# Design review: a minibinder for a Thermoprotei 4Fe-4S protein

The target was a 4Fe-4S dicluster domain-containing protein from Thermoprotei.

Target sequence: MSGEITNVISKDNGRFRVNIIIDRCKECGLCVYVCPRRVLRISNRINKLGYRTVEPAHIERCIGCRSCEYVCPDFAIFIEVVKK

Starting binder: GLERELDEDERAFREIKREVERSDEGLEYLEEKLYLMLDNIHDIMKDAMKLLRSASPSERAEYDRFIQRLMRFIMEVKRLYREVMRKIEARNNQ

Computed backbone of the complex, before any changes:
């Protein structure tokens, strides 16, 4: 019944959007480690799996490099280019 | 240790890759094996990140190199996983 709803955190800075599929994140911290601009941090939000999910704490710093997307073993984070 | 665990996963991955190249049979089984492999890598990464956070300056370069190796492997596994998913989707849309 409720399994159809996917909770996604999205923030953008007018050029790039960071999307986190909350219930896929398993708190490994790799995306925080690789981000060259320190956009991301582990939050206090607990997802359905019992993990603290990552959040885009400083979205203004995002340059759209997609390193976080490429390294996530859980397919929990992806980057979009914001169209005007 | 973590290096041995990664060595084992890399060997298993190479066999899965060869199976995908050999035929389009057993795709769902191969998809499941790749997904479980990513789960195993997640555990290795958590432990590696914990070691990095507590690393002395002399240990940091070694742990950084291991994490870079993990990152490259994750990308390879994800690429093959997406390829397998593409094949399943194409078959199901025929």
């Amino acid at each position: 019944m409720s399994g159809e709803i996917t909770n996604v955190i999205s923030k953008d800075n007018g050029r790039f959007r960071v999307n986190i599929i909350i219930d896929r994140c398993k708190e490994c911290g790799l995306c925080v480690y690789v981000c060259p601009r320190r956009v991301l941090r582990i939050s206090n939000r607990i997802n359905k799996l019992g993990y603290r999910t990552v959040e885009p704490a400083h979205i203004e710093r995002c340059i759209g490099c997609r390193s976080c997307e490429y390294v996530c073993p859980d397919f929990a984070i992806f980057i979009e280019v914001v169209k005007k | 240790g973590l290096e041995r665990e990664l060595d084992e996963d890399e060997r298993a991955f190479r066999e899965i890759k060869r199976e995908v190249e050999r035929s389009d049979e057993g795709l769902e089984y191969l998809e499941e094996k790749l997904y479980l492999m990513l789960d195993n890598i997640h555990d290795i990464m958590k432990d590696a990140m914990k070691l990095l956070r507590s690393a002395s300056p002399s240990e940091r370069a070694e742990y950084d190199r291991f994490i870079q190796r993990l990152m490259r492997f994750i990308m390879e596994v994800k690429r093959l996983y997406r390829e397998v998913m593409r094949k399943i989707e194409a078959r199901n849309n025929q």

Every structure and outcome here was a computational prediction, not a laboratory measurement.

## Contacts with target Y33, P73 and F75

The first variant changed the binder's L to A at position 52 and I to Y at position 74. L52 had rested on target Y33, and I74 on target V71 and P73. The computed result was much weaker binding than at the start. The binder could no longer be placed reliably. Lost cover over Y33 or crowding by the tyrosine could have been responsible, and neither mutation was kept.

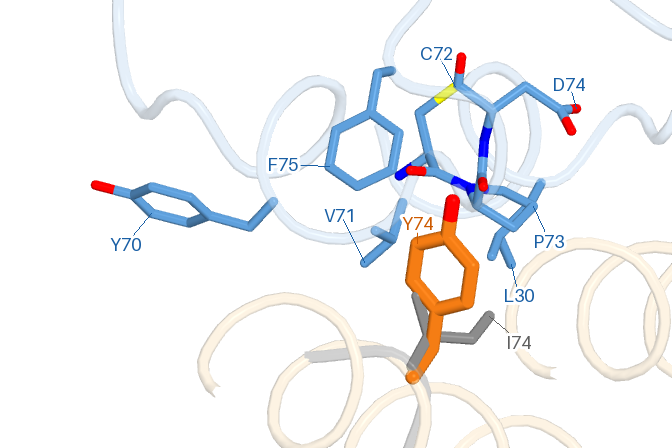
I to Y at position 74, overlaid on the starting pose near target V71 and P73, with the old side chain gray, the new one orange and target residues blue. Throughout, dashed lines are the polar contacts of just the one model drawn; the description keeps to bonds found in a majority of the models.

Next came L to M at position 38, in binder helix 2, where leucine lay against target P73 and F75. This was expected to weaken binding greatly. No dependable pose emerged even for so mild a change, suggesting that these rings needed leucine's branched shape as well as its hydrophobicity.

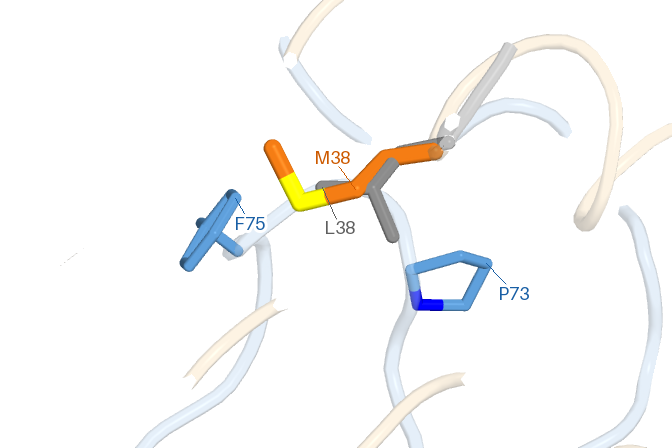
L to M at position 38, overlaid on the starting pose beside target P73 and F75.

Another variant combined L to H at position 38, L to D at position 52 and Y to F at position 81. The leucines had covered target P73, F75 and Y33, and Y81 also touched F75. With all three, the modelled complex was far less stable. The pose was again uncertain, plausibly because polar groups had replaced two hydrophobic contacts. The starting design remained the current lead.

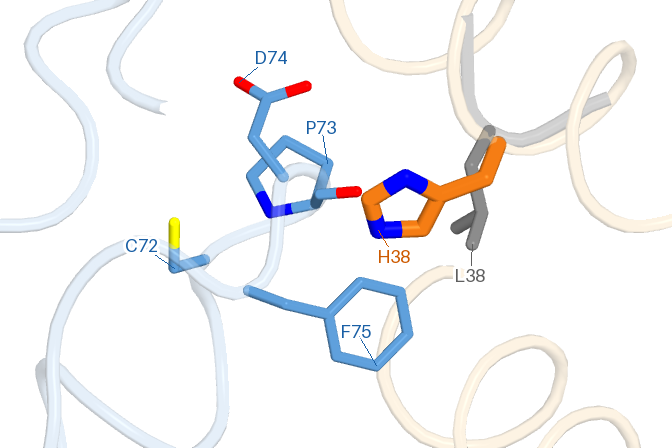
L to H at position 38, overlaid on the starting pose near target P73, D74 and F75.

## The K26 loop and the backbone from E69 to C72

H to R at position 42 replaced a histidine that touched target K26 and C28 and hydrogen-bonded to the K26 backbone. According to the prediction, the binder became much better at holding the target. Arginine kept both neighbors, reached target P73 and formed a salt bridge with target D74, while binder K46 took up the backbone bond. Spanning both loops probably outweighed the nearby positive charge of K26. This became the current lead.

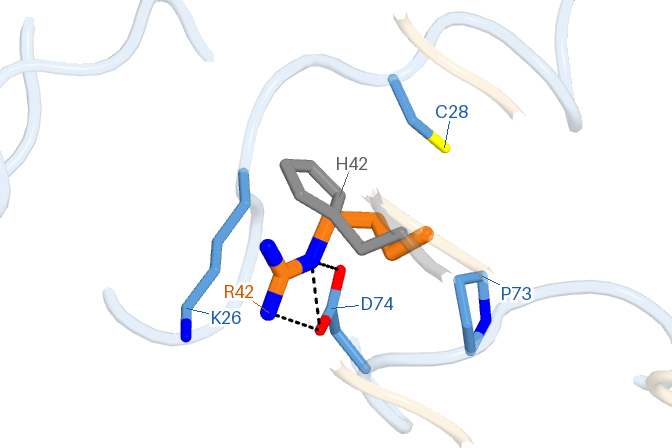
H to R at position 42, with target K26, C28, P73 and D74.

K to W at position 78, in helix 3, removed a lysine that lay on target F75 and hydrogen-bonded to the backbone of target E69, Y70 and C72. Put simply, the binder was predicted to stick far less tightly. Its position became uncertain, likely because a rigid indole could not serve several backbone carbonyls as lysine's ammonium group had.

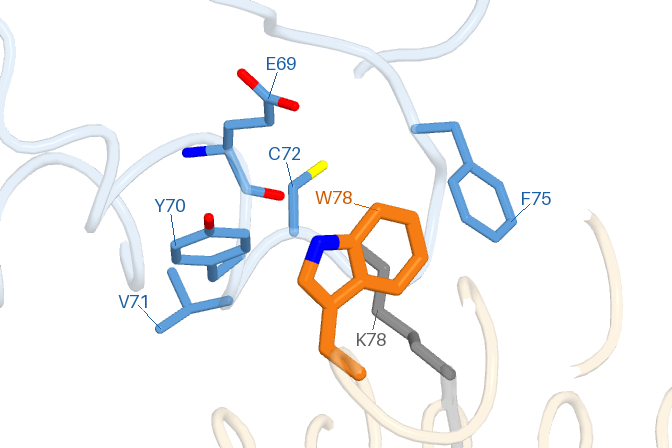
K to W at position 78, with target E69, Y70, C72 and F75.

K to A at position 46 was paired with I to V at position 67. K46 had bonded to the target's K26 backbone and touched its C28, and I67 met target Y33. With this pair, computed binding weakened sharply. Valine still reached Y33, and binder Q68 gained a hydrogen bond there, but alanine made no lasting contact. Losing the lysine was the likelier cause, though it was not tested alone.

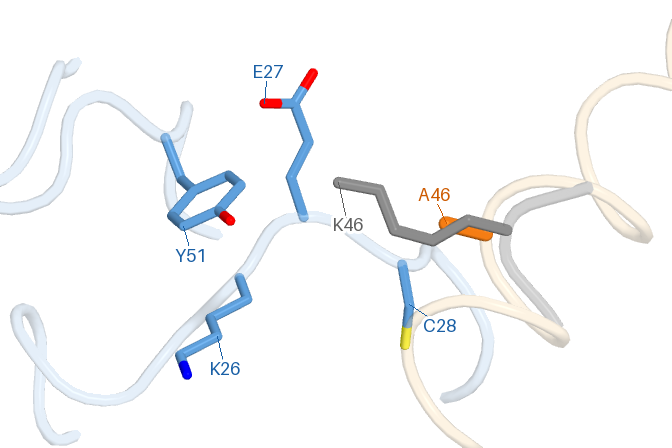
K to A at position 46, with target K26, E27 and C28.

## The target's helices and adjoining loops

M to E at position 49 came with D to E at position 64. M49 had covered target L30 and Y33, and D64 hydrogen-bonded to Y33. The calculation gave much weaker binding. E49 lost hold of the target, E64 only grazed Y33, and binder L52 slipped off that ring. A carboxylate at 49 probably suited this hydrophobic patch poorly.

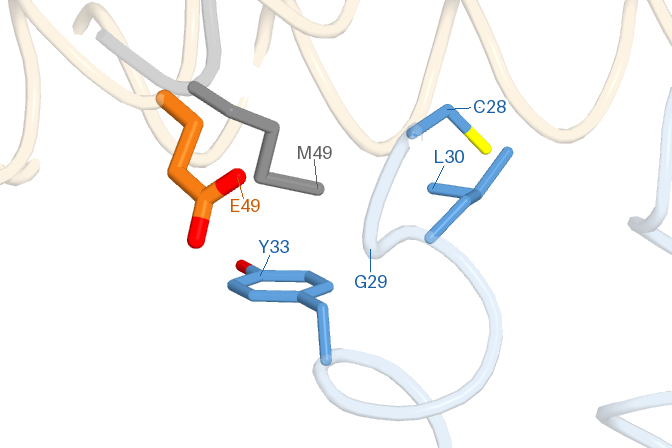
M to E at position 49, with target G29, L30 and Y33.

M to R at position 75 altered a contact with target Y70 and V71. It was expected to weaken binding. Arginine kept only Y70, and binder I74 lost target P73. The long, charged side chain may have disturbed the packing next door.

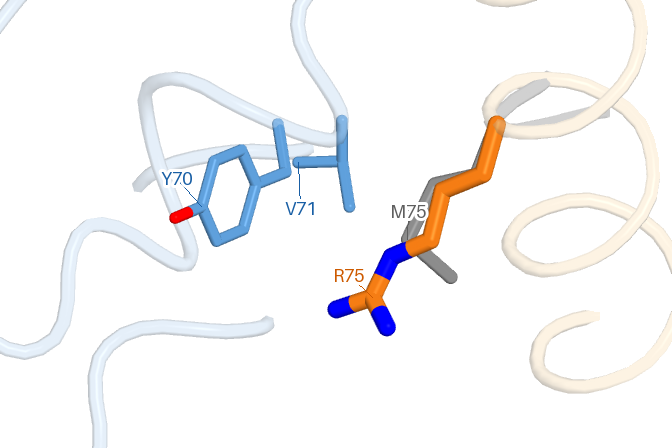
M to R at position 75, with target Y70 and V71.

The next variant carried K to Q at position 46 and K to R at position 78, the lysines bonded to the target backbone at K26 and at E69, Y70 and C72, respectively. Once the binder acquired both, the predicted complex was less stable. R78 preserved its backbone bonds, whereas Q46 switched to the backbone of target E27, and binder M49 lost target L30. The cost could not be assigned to either mutation, and the current lead still differed from the start only by R42.

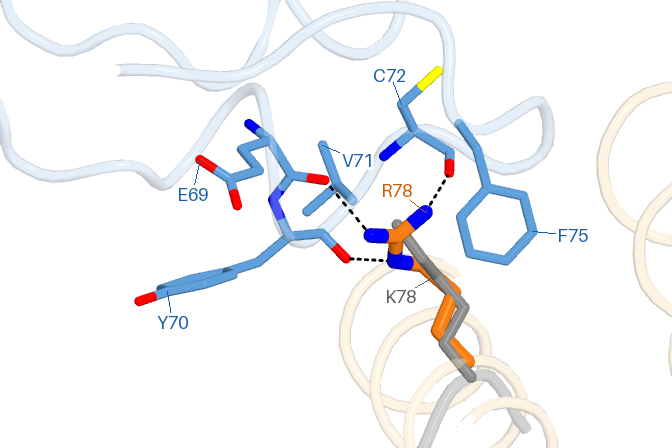
K to R at position 78, with target E69, Y70, C72 and F75.

## The periphery, Y70 and Y33

L to M at position 36, S to R at position 58 and Y to L at position 63 involved binder residues with no persistent target contact. According to the prediction, the binder was no better or worse at holding the target. The replacements also stayed clear of it, which likely explained the indifference. None was retained.

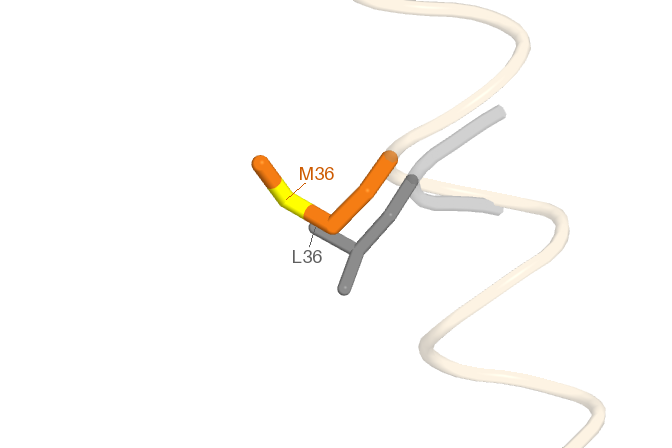
L to M at position 36, with no target residue near enough to draw.

M to V at position 75 shortened the side chain lying on target Y70 and V71. In short, the modelled binder stuck about as tightly as before. Valine touched only Y70, as arginine had, so losing V71 alone seemed not to explain arginine's penalty. The current lead kept methionine.

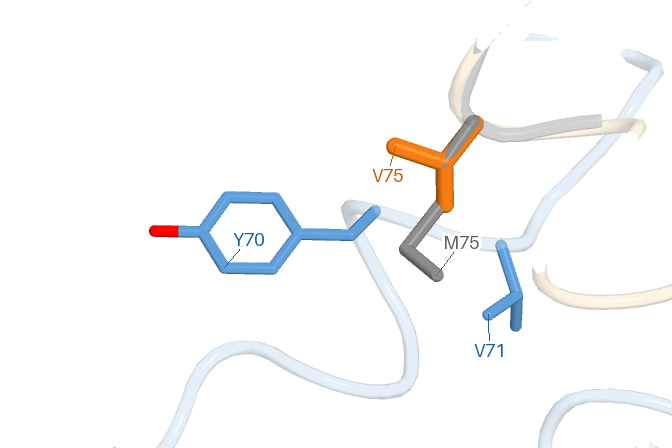
M to V at position 75, with target Y70 and V71.

L to V at position 6, in helix 1 and off the interface, accompanied D to E at position 64, the hydrogen-bond partner of target Y33. With these mutations, predicted binding improved, and the variant became the current lead. V6 made no steady contact and E64 merely brushed Y33, so the contacts did not explain the gain. The result did point to E49 as the likelier problem in the earlier pairing with E64.

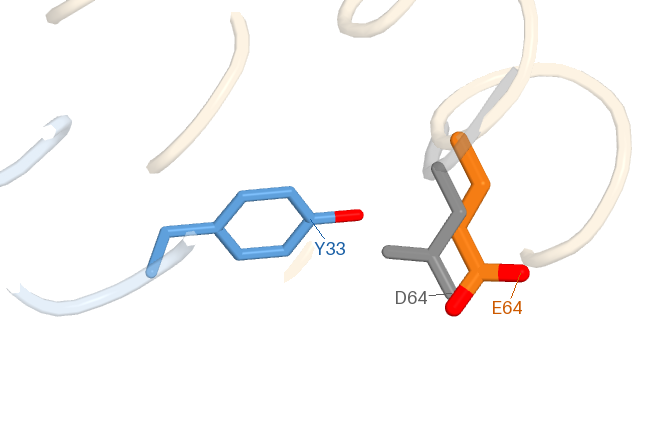
D to E at position 64, beside target Y33.

## Binder helices 2 and 3

One variant joined R to K at position 42, M to F at position 45 and I to M at position 67. R42 had spanned the target's K26 and D74 loops, M45 touched target L30, and I67 target Y33. The computed outcome was weaker binding. K42 kept the D74 salt bridge, M67 stayed on Y33, and F45 spread across target C28, G29, L30 and Y33. However, binder D39 and K46 lost their polar links to K26. Phenylalanine's bulk or lysine's smaller head may have unsettled that loop.

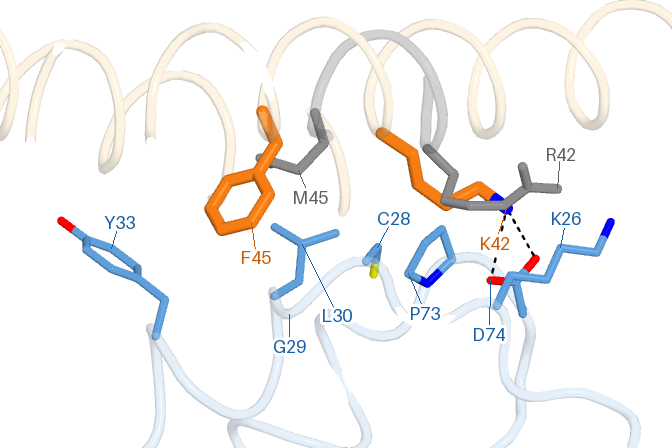
R to K at position 42 and M to F at position 45, with target K26, C28, L30, Y33 and D74.

L to F at position 52 and Y to Q at position 81 changed residues resting on target Y33 and F75, respectively. The pair was expected to weaken binding severely. No trustworthy pose remained. Every replacement of L52 had ended this way, hinting at a strict fit, although each had come with other mutations.

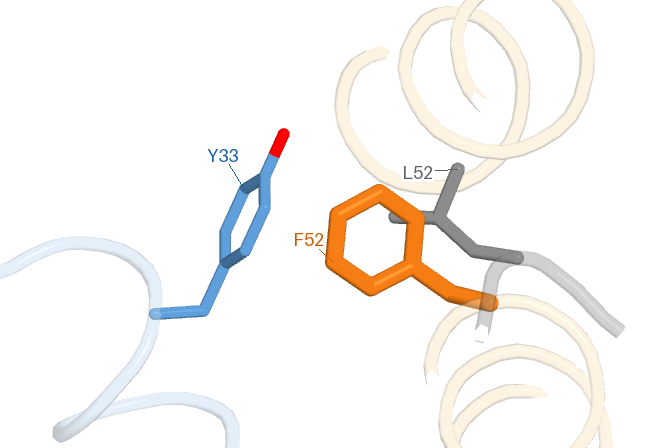
L to F at position 52, beside target Y33.

N to D at position 40, M to L at position 49 and Y to N at position 81 were tried together. N40 had no steady contact, M49 lay on target Y33, and Y81 on target F75. With all three in place, the modelled complex was more stable, and this became the current lead. L49 added target G29, D40 stayed off the interface, and N81 scarcely reached F75. Leucine's fit was a plausible but unisolated cause, and a ring at 81 appeared dispensable.

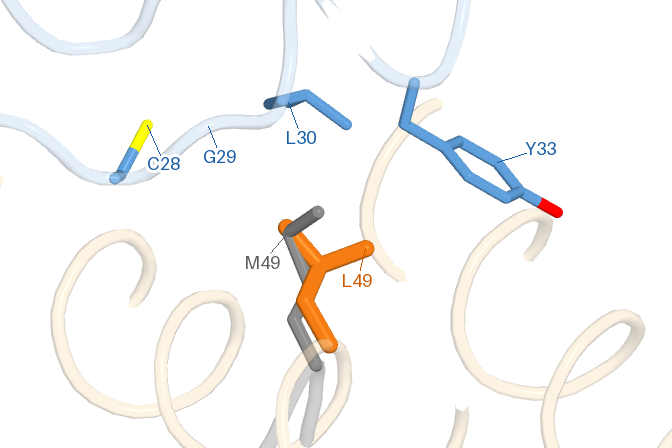
M to L at position 49, with target G29, L30 and Y33.

M to S at position 45 shrank a side chain touching target L30. According to the prediction, the binder held the target better, making this the current lead. Serine still met L30, while binder K46 gained target E27 and binder M71 gained target Y33. Less bulk may have let the helices settle closer, consistent with the poorer showing of the variant containing F45.

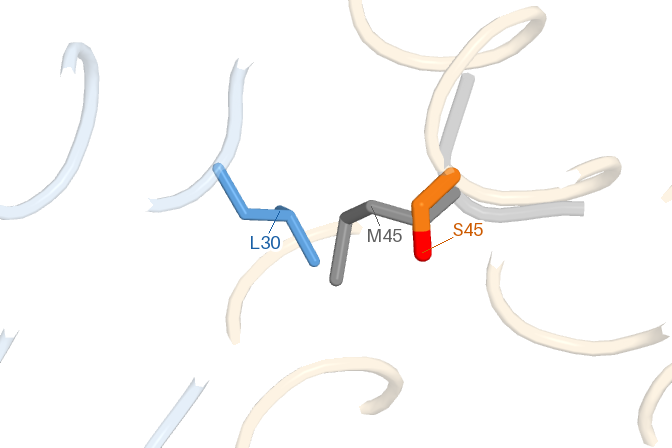
M to S at position 45, beside target L30.

Y to E at position 35, L to I at position 38 and M to Q at position 71 changed three hydrophobic contacts. Y35 had touched target F75, L38 target P73 and F75, and M71 target L30, Y33, V34 and V71. Put simply, the binder was predicted to stick much less tightly. Neither E35 nor I38 held F75, and Q71 kept only the valines. Uncovering both patches probably caused the drop, and the variant was discarded.

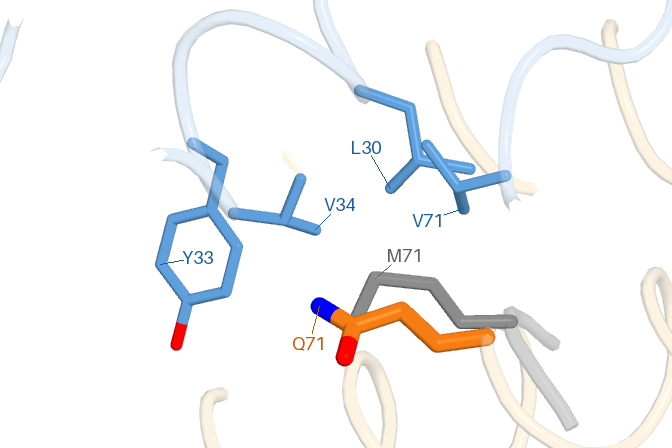
M to Q at position 71, with target L30, Y33, V34 and V71.

## What this target wants

The best design carried V6, D40, R42, S45, L49, E64 and N81. It had a confidently modelled interface and far stronger predicted binding than the start.

Final binder: GLEREVDEDERAFREIKREVERSDEGLEYLEEKLYLMLDDIRDISKDALKLLRSASPSERAEYERFIQRLMRFIMEVKRLNREVMRKIEARNNQ

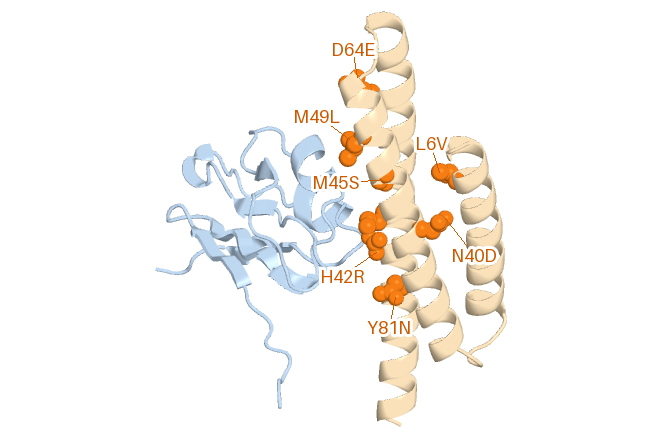
The final complex, with the target pale blue, the binder pale orange and side chains that differ from the start as orange spheres.

The predictions favored hydrophobic cover on two target patches. Binder Y35, L38 and I74 covered the region of P73 and F75, while L49, L52, I67 and M71 surrounded Y33, with L49 and M71 also reaching L30. A small side chain was preferred at 45, and methionine or valine served at 75 against target Y70.

They also favored arginine at binder position 42 to reach target D74, lysine at 78 to bond to the backbone of target E69, Y70 and C72, and, less certainly, lysine at 46 beside target E27 and C28. Single mutations argued against methionine at 38, arginine at 75 and tryptophan at 78. Combined mutations more tentatively warned against replacing L52, enlarging 45 or 74, and putting polar side chains at 35, 38, 49 or 71.